# VH and VL Mutations in an Antibody Fv against a HicA-Family Toxin

## The target and the starting design

The target is a HicA-family toxin of a type II toxin-antitoxin system from *Candidatus Pacearchaeota* archaeon; the sequence may be one domain of it. The binder is an antibody Fv, a VH paired with a VL. All structures and binding effects described here are computed by a prediction model, not measured in a laboratory. Residues are numbered sequentially along each chain.

Target sequence: MKLKNIKSKEVLKILQKQGFEIRRQAGTHVILRRENRTVVVPIHREIMPIGTLKSIEKQSGVDFRELFS

Starting design, VH and VL: VH: QVQLLESGGKLVKPGGSLRLSCAASGFTFSSYGMIWIRQAPGKGLEWISYINFDGSRKIYADSLMGRFTISRDNAKNSLYLQMNSLRTEDTAVYYCARSDFILIPVKDFDSSSEHWGQGTLVTVSS VL: DIVMTQSPLSLPVTPGEPASISCRSSQSLDDGNGFPSLEWYLQKPGQSPQLLIYLASNLESGVPDRFSGSGSGTDFTLKISRVEAEDAGVYYCMQEHGHKWTFGGGTKVEIK

Modelled complex:
């Protein structure tokens, strides 16, 4: 599993499996919610930049490396 | 063009029952959650109920005390609200609205995130 | 349930002047990430409500930039930098938590 090659669609699928639901799509950004927590995922790039992925890990509390291993 | 059209609002007596319908067009209805909201004459907005995209999850405002049931028929692009044991306090314009809780991102997403119908008037009076 | 309290209840405004509307929640809407689920709606006379602001501070597409939203925790504000005649109507704040929605009581903006 290579975090630097993860697709934005894969990030969304993993977040949804972790209980997040898509609350809103605003242009090229997808807003997901789980209870009171909000995560914002940009989708205008097919391959997600590693810095963006780390931001999403912080926002969501999901460790993408563990789920891909 | 996203369109939501409520129907079924009419005059009913207290204790009666009424079913409201909401016809949806212009979007993939089965991909969206839906909500009912009401507004009593001269009053503010009150959320009533939510149903998710496939109807497996239904949530109600506590104030309804189990008197209302939300449902959907995705094959007919229709949302419903069954109202039982109606009271004069239920007199309101009832709106259906598209919730932005969606299953997957849509290709041609309409930037209007919550679309409301025009409303249907329910009058509960002796 | 989370109670949303708006003030003022009525706001007469001279065209061209600024307007400010306050919304307070009974519980913090902080989500840990700076994206509280707080929205502002305008209901113009005879119309259904229309979304203006989402996540406290983001303008909905097509909404004029004279509208702005701010706030966090329990205190939120909608501002109109220069009120126009078309801005008349009732403004509502709204929060969503666990698929339950709560609206403020509304603020009626009247153009004098």
């Amino acid at each position: 599993m290579k975090l630097k090659n993860i697709k934005s669609k894969e990030v969304l699928k993993i977040l949804q499996k972790q209980g997040f639901e898509i609350r809103r799509q605003a242009g090229t950004h997808v807003i997901l919610r789980r209870e009171n927590r909000t995560v914002v995922v940009p989708i205008h790039r097919e391959i997600m930049p590693i810095g963006t992925l780390k931001s999403i890990e912080k926002q969501s509390g999901v460790d993408f490396r563990e789920l891909f291993s | 063009q996203v369109q939501l059209l409520e129907s079924g609002g009419k005059l009913v007596k207290p204790g009666g029952s009424l079913r409201l319908s909401c016809a949806a067009s212009g979007f993939t209805f089965s991909s969206y959650g839906m909500i009912w909201i009401r507004q009593a004459p001269g009053k503010g907005l009150e959320w009533i109920s939510y149903i998710n995209f496939d109807g497996s999850r239904k949530i109600y405002a506590d104030s309804l005390m189990g008197r209302f049931t939300i449902s959907r028929d995705n094959a007919k692009n229709s949302l419903y609200l069954q109202m039982n044991s109606l009271r004069t306090e239920d007199t309101a314009v009832y709106y259906c609205a598209r919730s932005d809780f969606i299953l997957i991102p849509v290709k041609d997403f309409d930037s209007s995130s919550e679309h409301w119908g025009q409303g249907t008037l329910v009058t509960v009076s002796s | 349930d989370i109670v949303m309290t708006q003030s003022p209840l009525s706001l007469p405004v001279t065209p061209g002047e600024p307007a400010s509307i306050s919304c307070r929640s009974s519980q913090s809407l902080d989500d840990g990430n700076g994206f509280p689920s707080l929205e502002w709606y305008l209901q113009k006379p005879g119309q259904s409500p229309q979304l203006l602001i989402y996540l406290a501070s983001n303008l909905e597409s097509g909404v004029p930039d004279r509208f702005s939203g701010s706030g966090s925790g329990t205190d939120f504000t909608l501002k109109i930098s220069r009120v126009e005649a078309e801005d008349a109507g009732v403004y509502y704040c709204m929060q969503e938590h666990g698929h339950k929605w709560t609206f403020g009581g509304g603020t009626k903006v009247e153009i004098k």

The modelled epitope is strongly basic, with target residues Arg23, Arg24, Arg33 and Arg37 lying among nonpolar residues such as Ile22, Val30 and Ile31. In VH, CDR-H3 does most of the work. Phe101 and Ile102 form backbone hydrogen bonds with target Arg23 and Ile22, Pro105 packs against Leu12, Ile22 and Val30, and Asp100 and Glu114 make salt bridges to the arginines. VH Arg57 pairs with target Glu21. In VL, Glu39 and Glu96 also answer the arginines, Tyr54 covers Arg24, Ala26 and Ile31, and CDR-L1 reaches Thr38 and Gln59 through Asp31, Asn33 and Phe35.

## VH Ile102Val + VL Asp31Ala

This candidate pairs Ile102Val in VH with Asp31Ala in VL, and its predicted binding is greatly reduced. The starting design remains the current lead. VH Ile102 packs on target Ile22, and VL Asp31 packs on Arg37 and hydrogen-bonds to Thr38. Alanine cannot make those side-chain hydrogen bonds, which probably contributes, whereas valine is only a slightly smaller nonpolar residue. The two effects are not separated, and the model gives no reliable placement for either new residue.

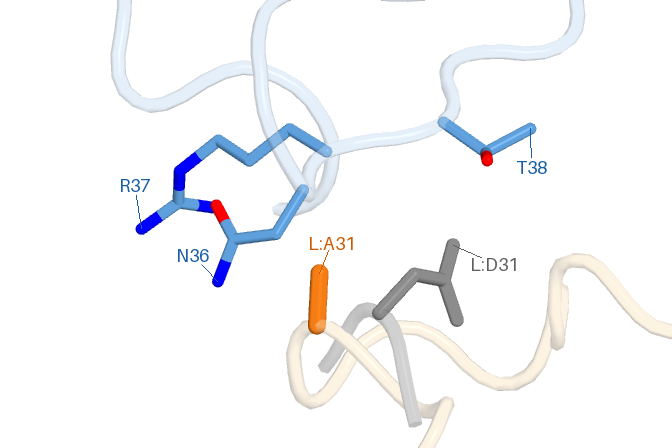
Close-up of VL Asp31Ala, with the old side chain in gray, the new one in orange and target residues Asn36, Arg37 and Thr38 in blue. These views use one predicted model apiece and draw its polar contacts as dashes; a bond that most other predictions lack is treated as absent in the text.

## VH Leu103Ile + VL Asn33Gln

With Leu103Ile in VH and Asn33Gln in VL, the candidate is expected to be a weaker binder, so the current lead stands. VH Leu103 contributes a backbone hydrogen bond to target Gln16. VL Asn33 uses its side chain to hydrogen-bond to the backbone of Thr38 and Gln59. Glutamine keeps the amide but is longer, and that extra length may suit this site poorly. The share owed to Leu103Ile is unknown.

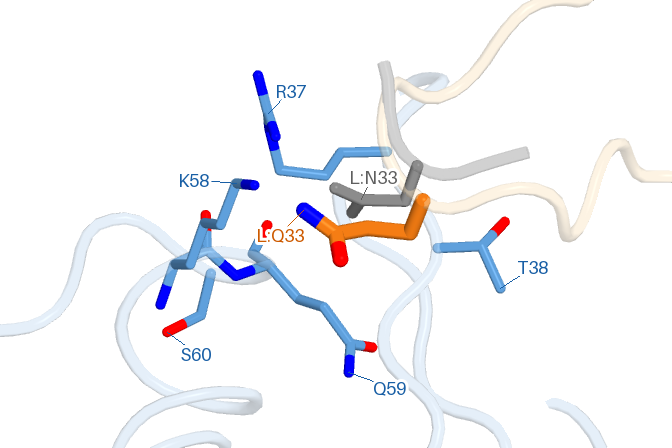
Close-up of VL Asn33Gln, laid onto the earlier design's pose, with target residues Arg37, Thr38, Lys58, Gln59 and Ser60.

## VH Phe101Lys + VL Tyr54Glu

Phe101Lys in VH and Tyr54Glu in VL together are strongly disfavored by the calculation, and neither is kept. VH Phe101 packs on target Glu21 and Arg23, while VL Tyr54 lies over Arg24, Ala26 and Ile31. Both mutations replace an aromatic ring with a charged chain. Losing nonpolar surface next to Ala26 and Ile31 is a plausible cost, even though glutamate's charge is opposite to that of Arg24. The pair does not show which mutation does more harm.

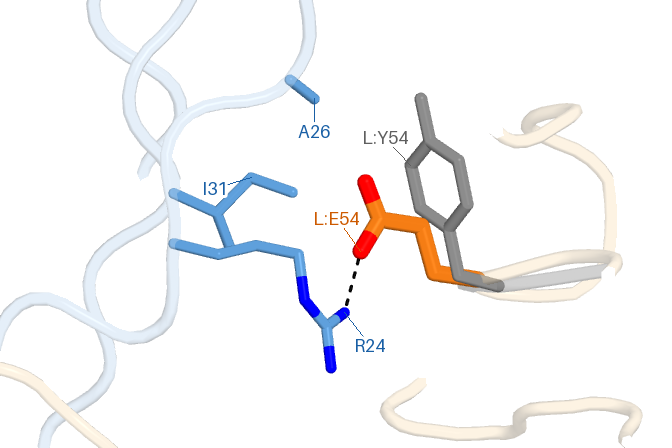
Close-up of VL Tyr54Glu with target residues Arg24, Ala26 and Ile31.

## VH Phe101Gly + VL Phe35Tyr

Here VH carries Phe101Gly and VL carries Phe35Tyr; predicted binding is essentially unchanged, and the current lead is retained. Glycine gives up the phenylalanine's packing on target Glu21 and Arg23, yet position 101 still forms a backbone hydrogen bond, now with Ile22. VL Tyr35 keeps the packing on Thr38 and Val40 and the backbone hydrogen bond to Thr38, as might be expected when one aromatic ring replaces another. VL Glu96 also gains a salt bridge with Arg23, which may offset some of the lost packing.

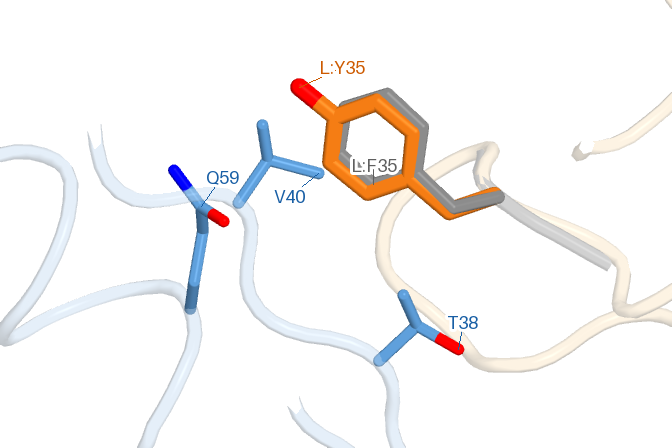
Close-up of VL Phe35Tyr with target residues Thr38, Val40 and Gln59.

## VL Asn33Lys

Asn33Lys, a single VL mutation, makes a candidate with reduced predicted binding, and asparagine stays in the current lead. The residue it replaces hydrogen-bonds to the backbone of target Thr38 and Gln59 and packs on Gln59. Lysine is longer and positively charged, and has no amide. Like glutamine before it, it may simply be too long for this site, though its own contacts cannot be read with confidence.

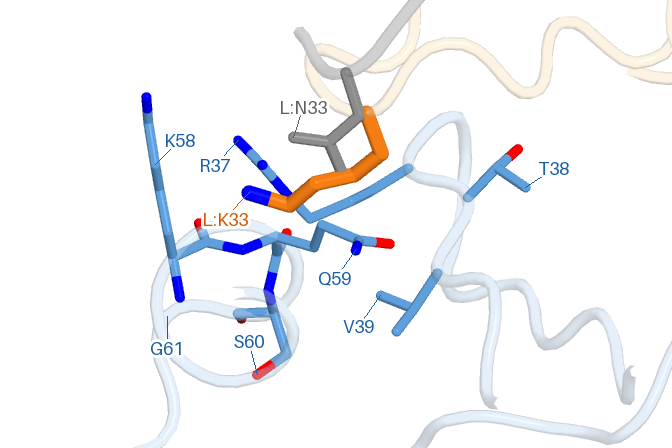
Close-up of VL Asn33Lys, laid onto the earlier design's pose, with target residues Arg37, Thr38, Val39, Lys58, Gln59, Ser60 and Gly61.

## VL Tyr54Arg + VL Glu60Gln

Two VL mutations, Tyr54Arg and Glu60Gln, yield a much weaker predicted binder, and the current lead is unaltered. Tyr54 packs on target Arg24, Ala26 and Ile31; Glu60 has only a marginal contact with Arg24. Arginine removes the aromatic ring and brings positive charge towards a basic surface, while glutamine removes a negative charge. Both changes look unfavorable on charge grounds, but this candidate cannot divide the loss between them.

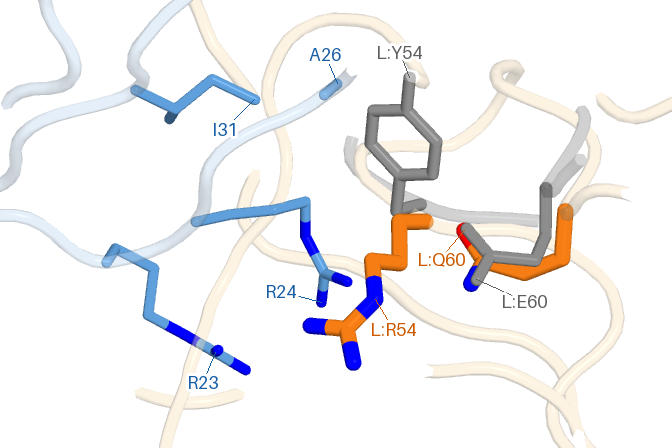
Close-up of VL Tyr54Arg and Glu60Gln, laid onto the earlier design's pose, with target residues Arg23, Arg24, Ala26 and Ile31.

## VL Ser37Trp + VL Trp101Arg

Ser37Trp and Trp101Arg, both in VL, give improved predicted binding, and the pair is carried forward as the current lead. Ser37 packs only on target Arg33. Trp37 packs on Arg23, Ile31, Arg33 and Thr38 and hydrogen-bonds to Thr38, so its larger aromatic surface is a likely source of the gain. Arg101, by contrast, places a like charge close to Arg23. The backbone of VL Gly32 also gains hydrogen bonds with Asn36, while Glu96 loses its salt bridge to Arg33. As the mutations arrive together, neither can be credited alone.

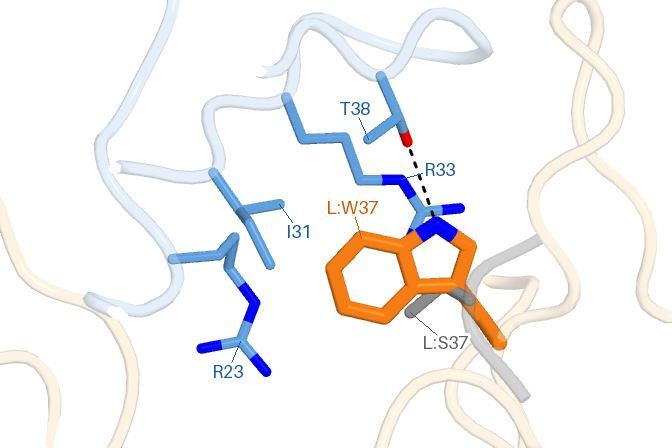
Close-up of VL Ser37Trp with target residues Arg23, Ile31, Arg33 and Thr38.

## VH Ser99Phe + VH Glu114Tyr

Changing VH at two positions, Ser99Phe and Glu114Tyr, sharply reduces predicted binding relative to the current lead, which is kept. Ser99 has only a slight contact with target Arg23, whereas Glu114 makes a salt bridge with Arg24. Tyrosine cannot replace that salt bridge, and phenylalanine adds considerable bulk at position 99. Either could be responsible.

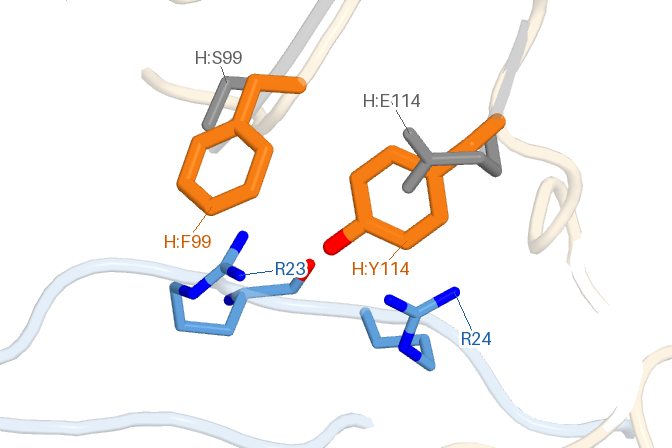
Close-up of VH Ser99Phe and Glu114Tyr, laid onto the earlier design's pose, with target residues Arg23 and Arg24.

## VH Leu103Tyr + VL Tyr54Asp

The combination of VH Leu103Tyr and VL Tyr54Asp is heavily disfavored by the calculation, and the current lead keeps both original residues. VH Leu103 makes little contact here, only brushing target Gln16. VL Tyr54 still packs on Arg24, Ala26 and Ile31, and aspartate is too small and polar to restore that surface. This is a reasonable explanation for part of the loss, but the contribution of Leu103Tyr is not isolated.

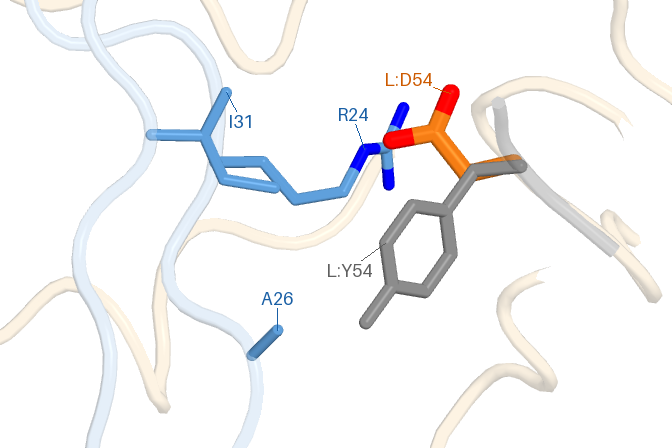
Close-up of VL Tyr54Asp, laid onto the earlier design's pose, with target residues Arg24, Ala26 and Ile31.

## VH Ser99Val + VH Ile104Val

Ser99Val and Ile104Val, both in VH, leave predicted binding about where it was, and the current lead does not change. Neither original residue is well engaged: Ser99 lies at the edge of target Arg23 and Ile104 at the edge of Ile22. Val99 has no steady contact, and Val104 only grazes Gln16. Small nonpolar replacements at such lightly used positions would be expected to matter little. In VL, Asn33 loses its packing on Gln59 and Tyr54 its packing on Ile31, without a visible penalty.

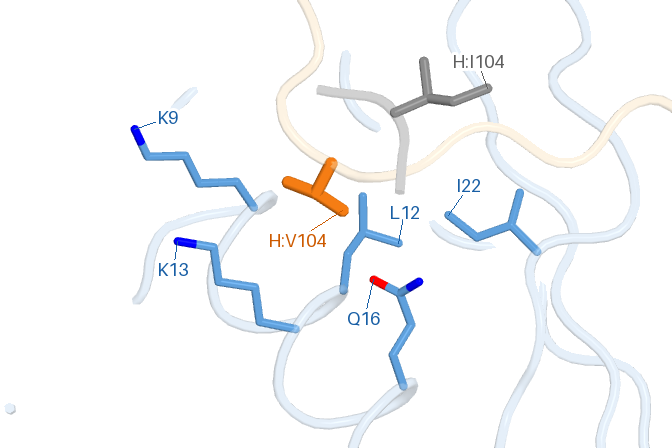
Close-up of VH Ile104Val, with the old binder laid onto the new pose, and target residues Lys9, Leu12, Lys13, Gln16 and Ile22.

## VL Trp37Lys

Trp37Lys in VL is predicted to be a far weaker binder than the current lead, which retains tryptophan. That residue packs on target Arg23, Ile31, Arg33 and Thr38 and hydrogen-bonds to Thr38. Lysine removes the aromatic surface and adds positive charge near two arginines, a likely twofold cost. Because this mutation stands alone, it shows that lysine is a poor substitute here with Arg101 in place.

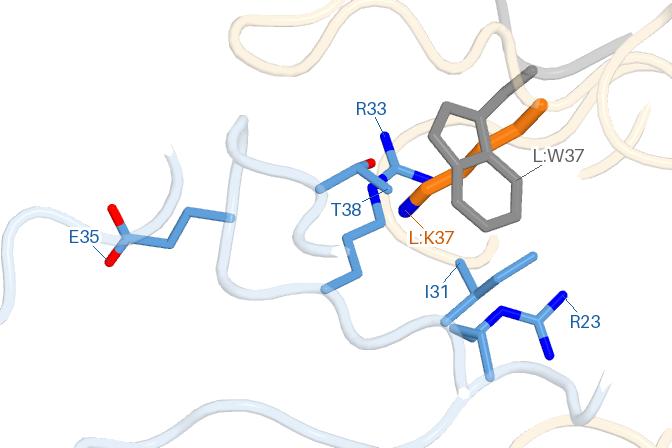
Close-up of VL Trp37Lys, laid onto the earlier design's pose, with target residues Arg23, Ile31, Arg33, Glu35 and Thr38.

## VH Phe109Ile

For the single VH mutation Phe109Ile, the calculation finds no meaningful change in binding, and phenylalanine stays in the current lead. Phe109 packs on target Gln25 and Val30, and Ile109 packs on the same two residues. Both side chains are nonpolar, which probably explains the tolerance. The only recorded loss is VL Tyr54's packing on Ile31.

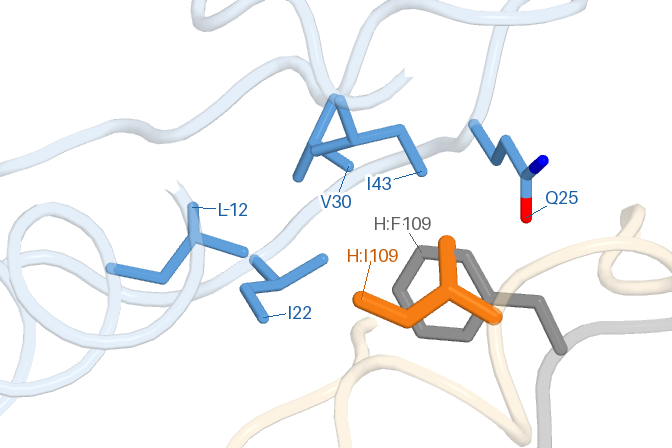
Close-up of VH Phe109Ile with target residues Leu12, Ile22, Gln25, Val30 and Ile43.

## VH Phe109Tyr + VH Glu114Trp

This VH double mutant, Phe109Tyr plus Glu114Trp, is about level with the current lead in predicted binding and does not displace it. Tyr109 keeps its packing on target Gln25 but loses Val30. Trp114 gives up the salt bridge to Arg24 and finds no steady contact of its own. That salt bridge therefore appears dispensable in this pairing, possibly because other acidic residues already serve the arginines. VL Tyr54 also loses its packing on Ala26 and Ile31.

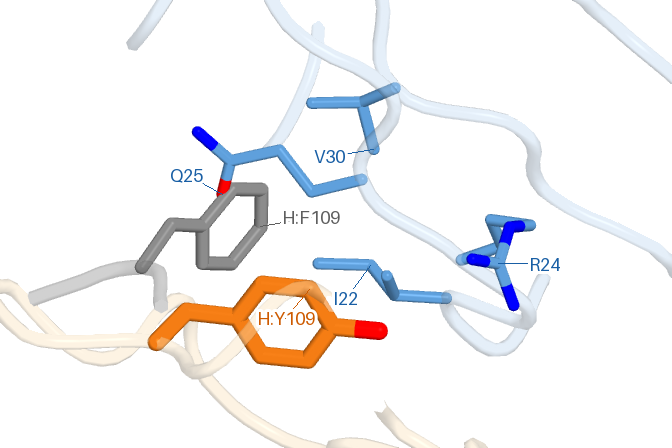
Close-up of VH Phe109Tyr with target residues Ile22, Arg24, Gln25 and Val30.

## VL Tyr54Arg

Tested by itself in the current lead, VL Tyr54Arg causes a large drop in predicted binding, and tyrosine is retained. The ring it removes packs on target Arg24, Ala26 and Ile31. Arginine is neither aromatic nor neutral, and it would add positive charge near Arg24. No second mutation is needed here to account for the loss.

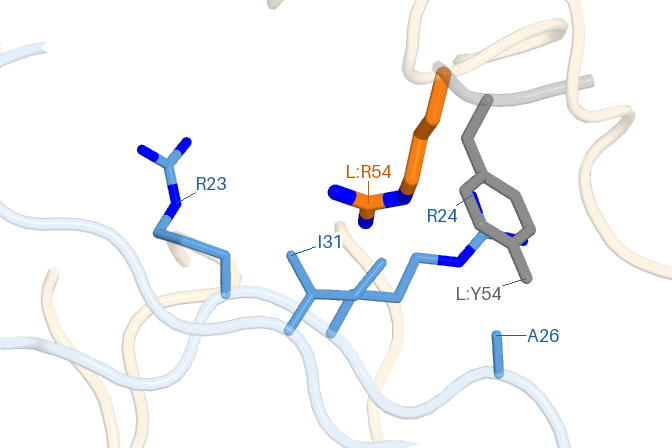
Close-up of VL Tyr54Arg with target residues Arg23, Arg24, Ala26 and Ile31.

## VL Gly32Ile

Gly32Ile in VL is strongly favored by the calculation, and it becomes part of the current lead. Glycine, with no side chain, meets target Asn36 through backbone hydrogen bonds alone. Ile32 keeps the backbone-to-backbone bond with Asn36 and packs on Arg37, so added nonpolar surface is a plausible benefit. VL Asp31 now packs on Arg37 as well. In VH, Asp100 shifts its packing from Arg23 to Glu21, a like-charged neighbor, so not every change looks helpful.

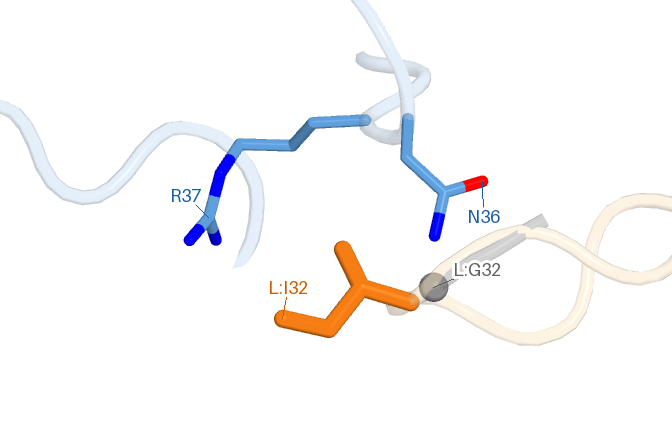
Close-up of VL Gly32Ile with target residues Asn36 and Arg37.

## VH Phe101Trp + VL Glu96Leu

Phe101Trp in VH together with Glu96Leu in VL is expected to bind less well, and the current lead is unchanged. Trp101 keeps its backbone bond and packing with target Ile22 but exchanges Arg23 and Arg24 for Gln25. Leu96 retains the backbone hydrogen bond to Arg33 yet loses the salt bridge to Arg23, since it carries no charge. That lost charge pair is a likely contributor, though the two mutations remain entangled.

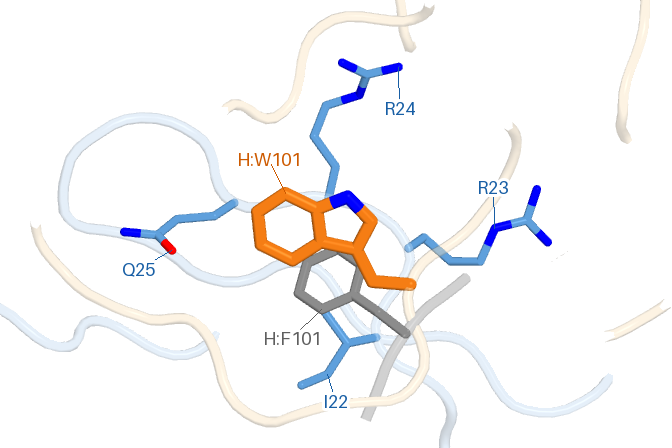
Close-up of VH Phe101Trp with target residues Ile22, Arg23, Arg24 and Gln25.

## VH Ser112Phe

VH Ser112Phe brings no real change in predicted binding, and serine remains in the current lead. Ser112 has no steady contact with the target, whereas Phe112 packs on Arg23 and Arg24 and makes a backbone hydrogen bond to Gln25. These gains come with losses: VH Phe101 no longer packs on Arg24, and VL Glu60 loses its salt bridge there. The exchange may roughly balance.

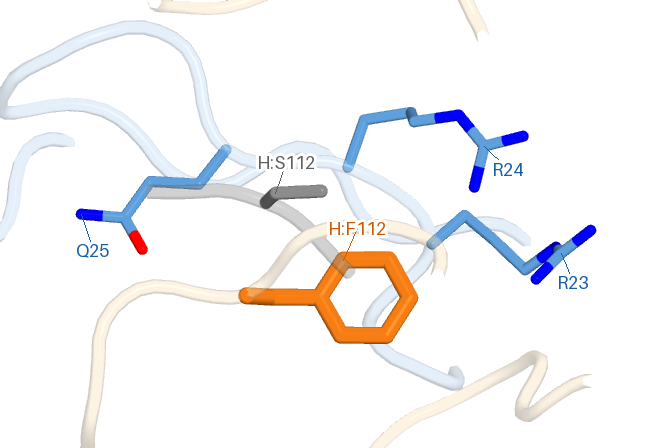
Close-up of VH Ser112Phe, with the old binder laid onto the new pose, and target residues Arg23, Arg24 and Gln25.

## The final design

The overall best is the candidate carrying Ser37Trp, Trp101Arg and Gly32Ile, all in VL, with VH unchanged. Its predicted binding is far better than that of the starting design, although confidence in the modelled interface is only moderate.

Final design, VH and VL: VH: QVQLLESGGKLVKPGGSLRLSCAASGFTFSSYGMIWIRQAPGKGLEWISYINFDGSRKIYADSLMGRFTISRDNAKNSLYLQMNSLRTEDTAVYYCARSDFILIPVKDFDSSSEHWGQGTLVTVSS VL: DIVMTQSPLSLPVTPGEPASISCRSSQSLDDINGFPWLEWYLQKPGQSPQLLIYLASNLESGVPDRFSGSGSGTDFTLKISRVEAEDAGVYYCMQEHGHKRTFGGGTKVEIK

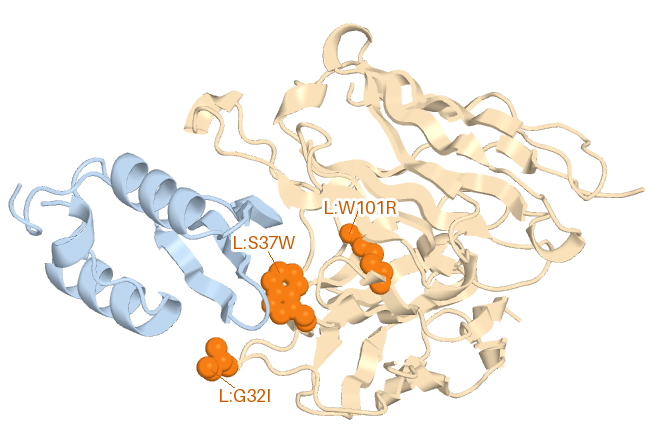
The whole final complex, with the target in pale blue, the binder in pale orange and the side chains that differ from the start as orange spheres.

## What this target wants from a binder

The predictions favor a binder that meets the basic, partly nonpolar surface with aromatic and nonpolar side chains supported by acidic ones. The clearest demands lie in VL. Position 54 calls for tyrosine: arginine alone is very costly, and aspartate and glutamate appear only in strongly disfavored pairs. Position 37 suits tryptophan far better than lysine, although its advantage over serine was seen only alongside Trp101Arg. Position 32 favors isoleucine over glycine, and position 33 favors asparagine over the longer lysine and, less certainly, glutamine. Position 35 seems to accept either phenylalanine or tyrosine.

Acidic residues suit the arginines, but not all are equally necessary. VL Glu96 and Asp31 are best kept, with the caution that each was replaced only within a losing pair. VH Glu114 can apparently give way to tryptophan when Tyr109 is present.

CDR-H3 is more forgiving. Position 109 accepts phenylalanine or isoleucine, and tyrosine in a pair; position 112 accepts serine or phenylalanine. Position 101 tolerates glycine alongside VL Tyr35, so its backbone contact may matter more than its ring. Valine is tolerated at 99 and 104 together, while phenylalanine at 99 remains suspect but unproven.

Above all, the predictions advise against placing positive charge at VL 54 or 37. VL Arg101, close to target Arg23, and VH Asp100, close to target Glu21, remain possible weak points in the final design, and neither has been tested separately there.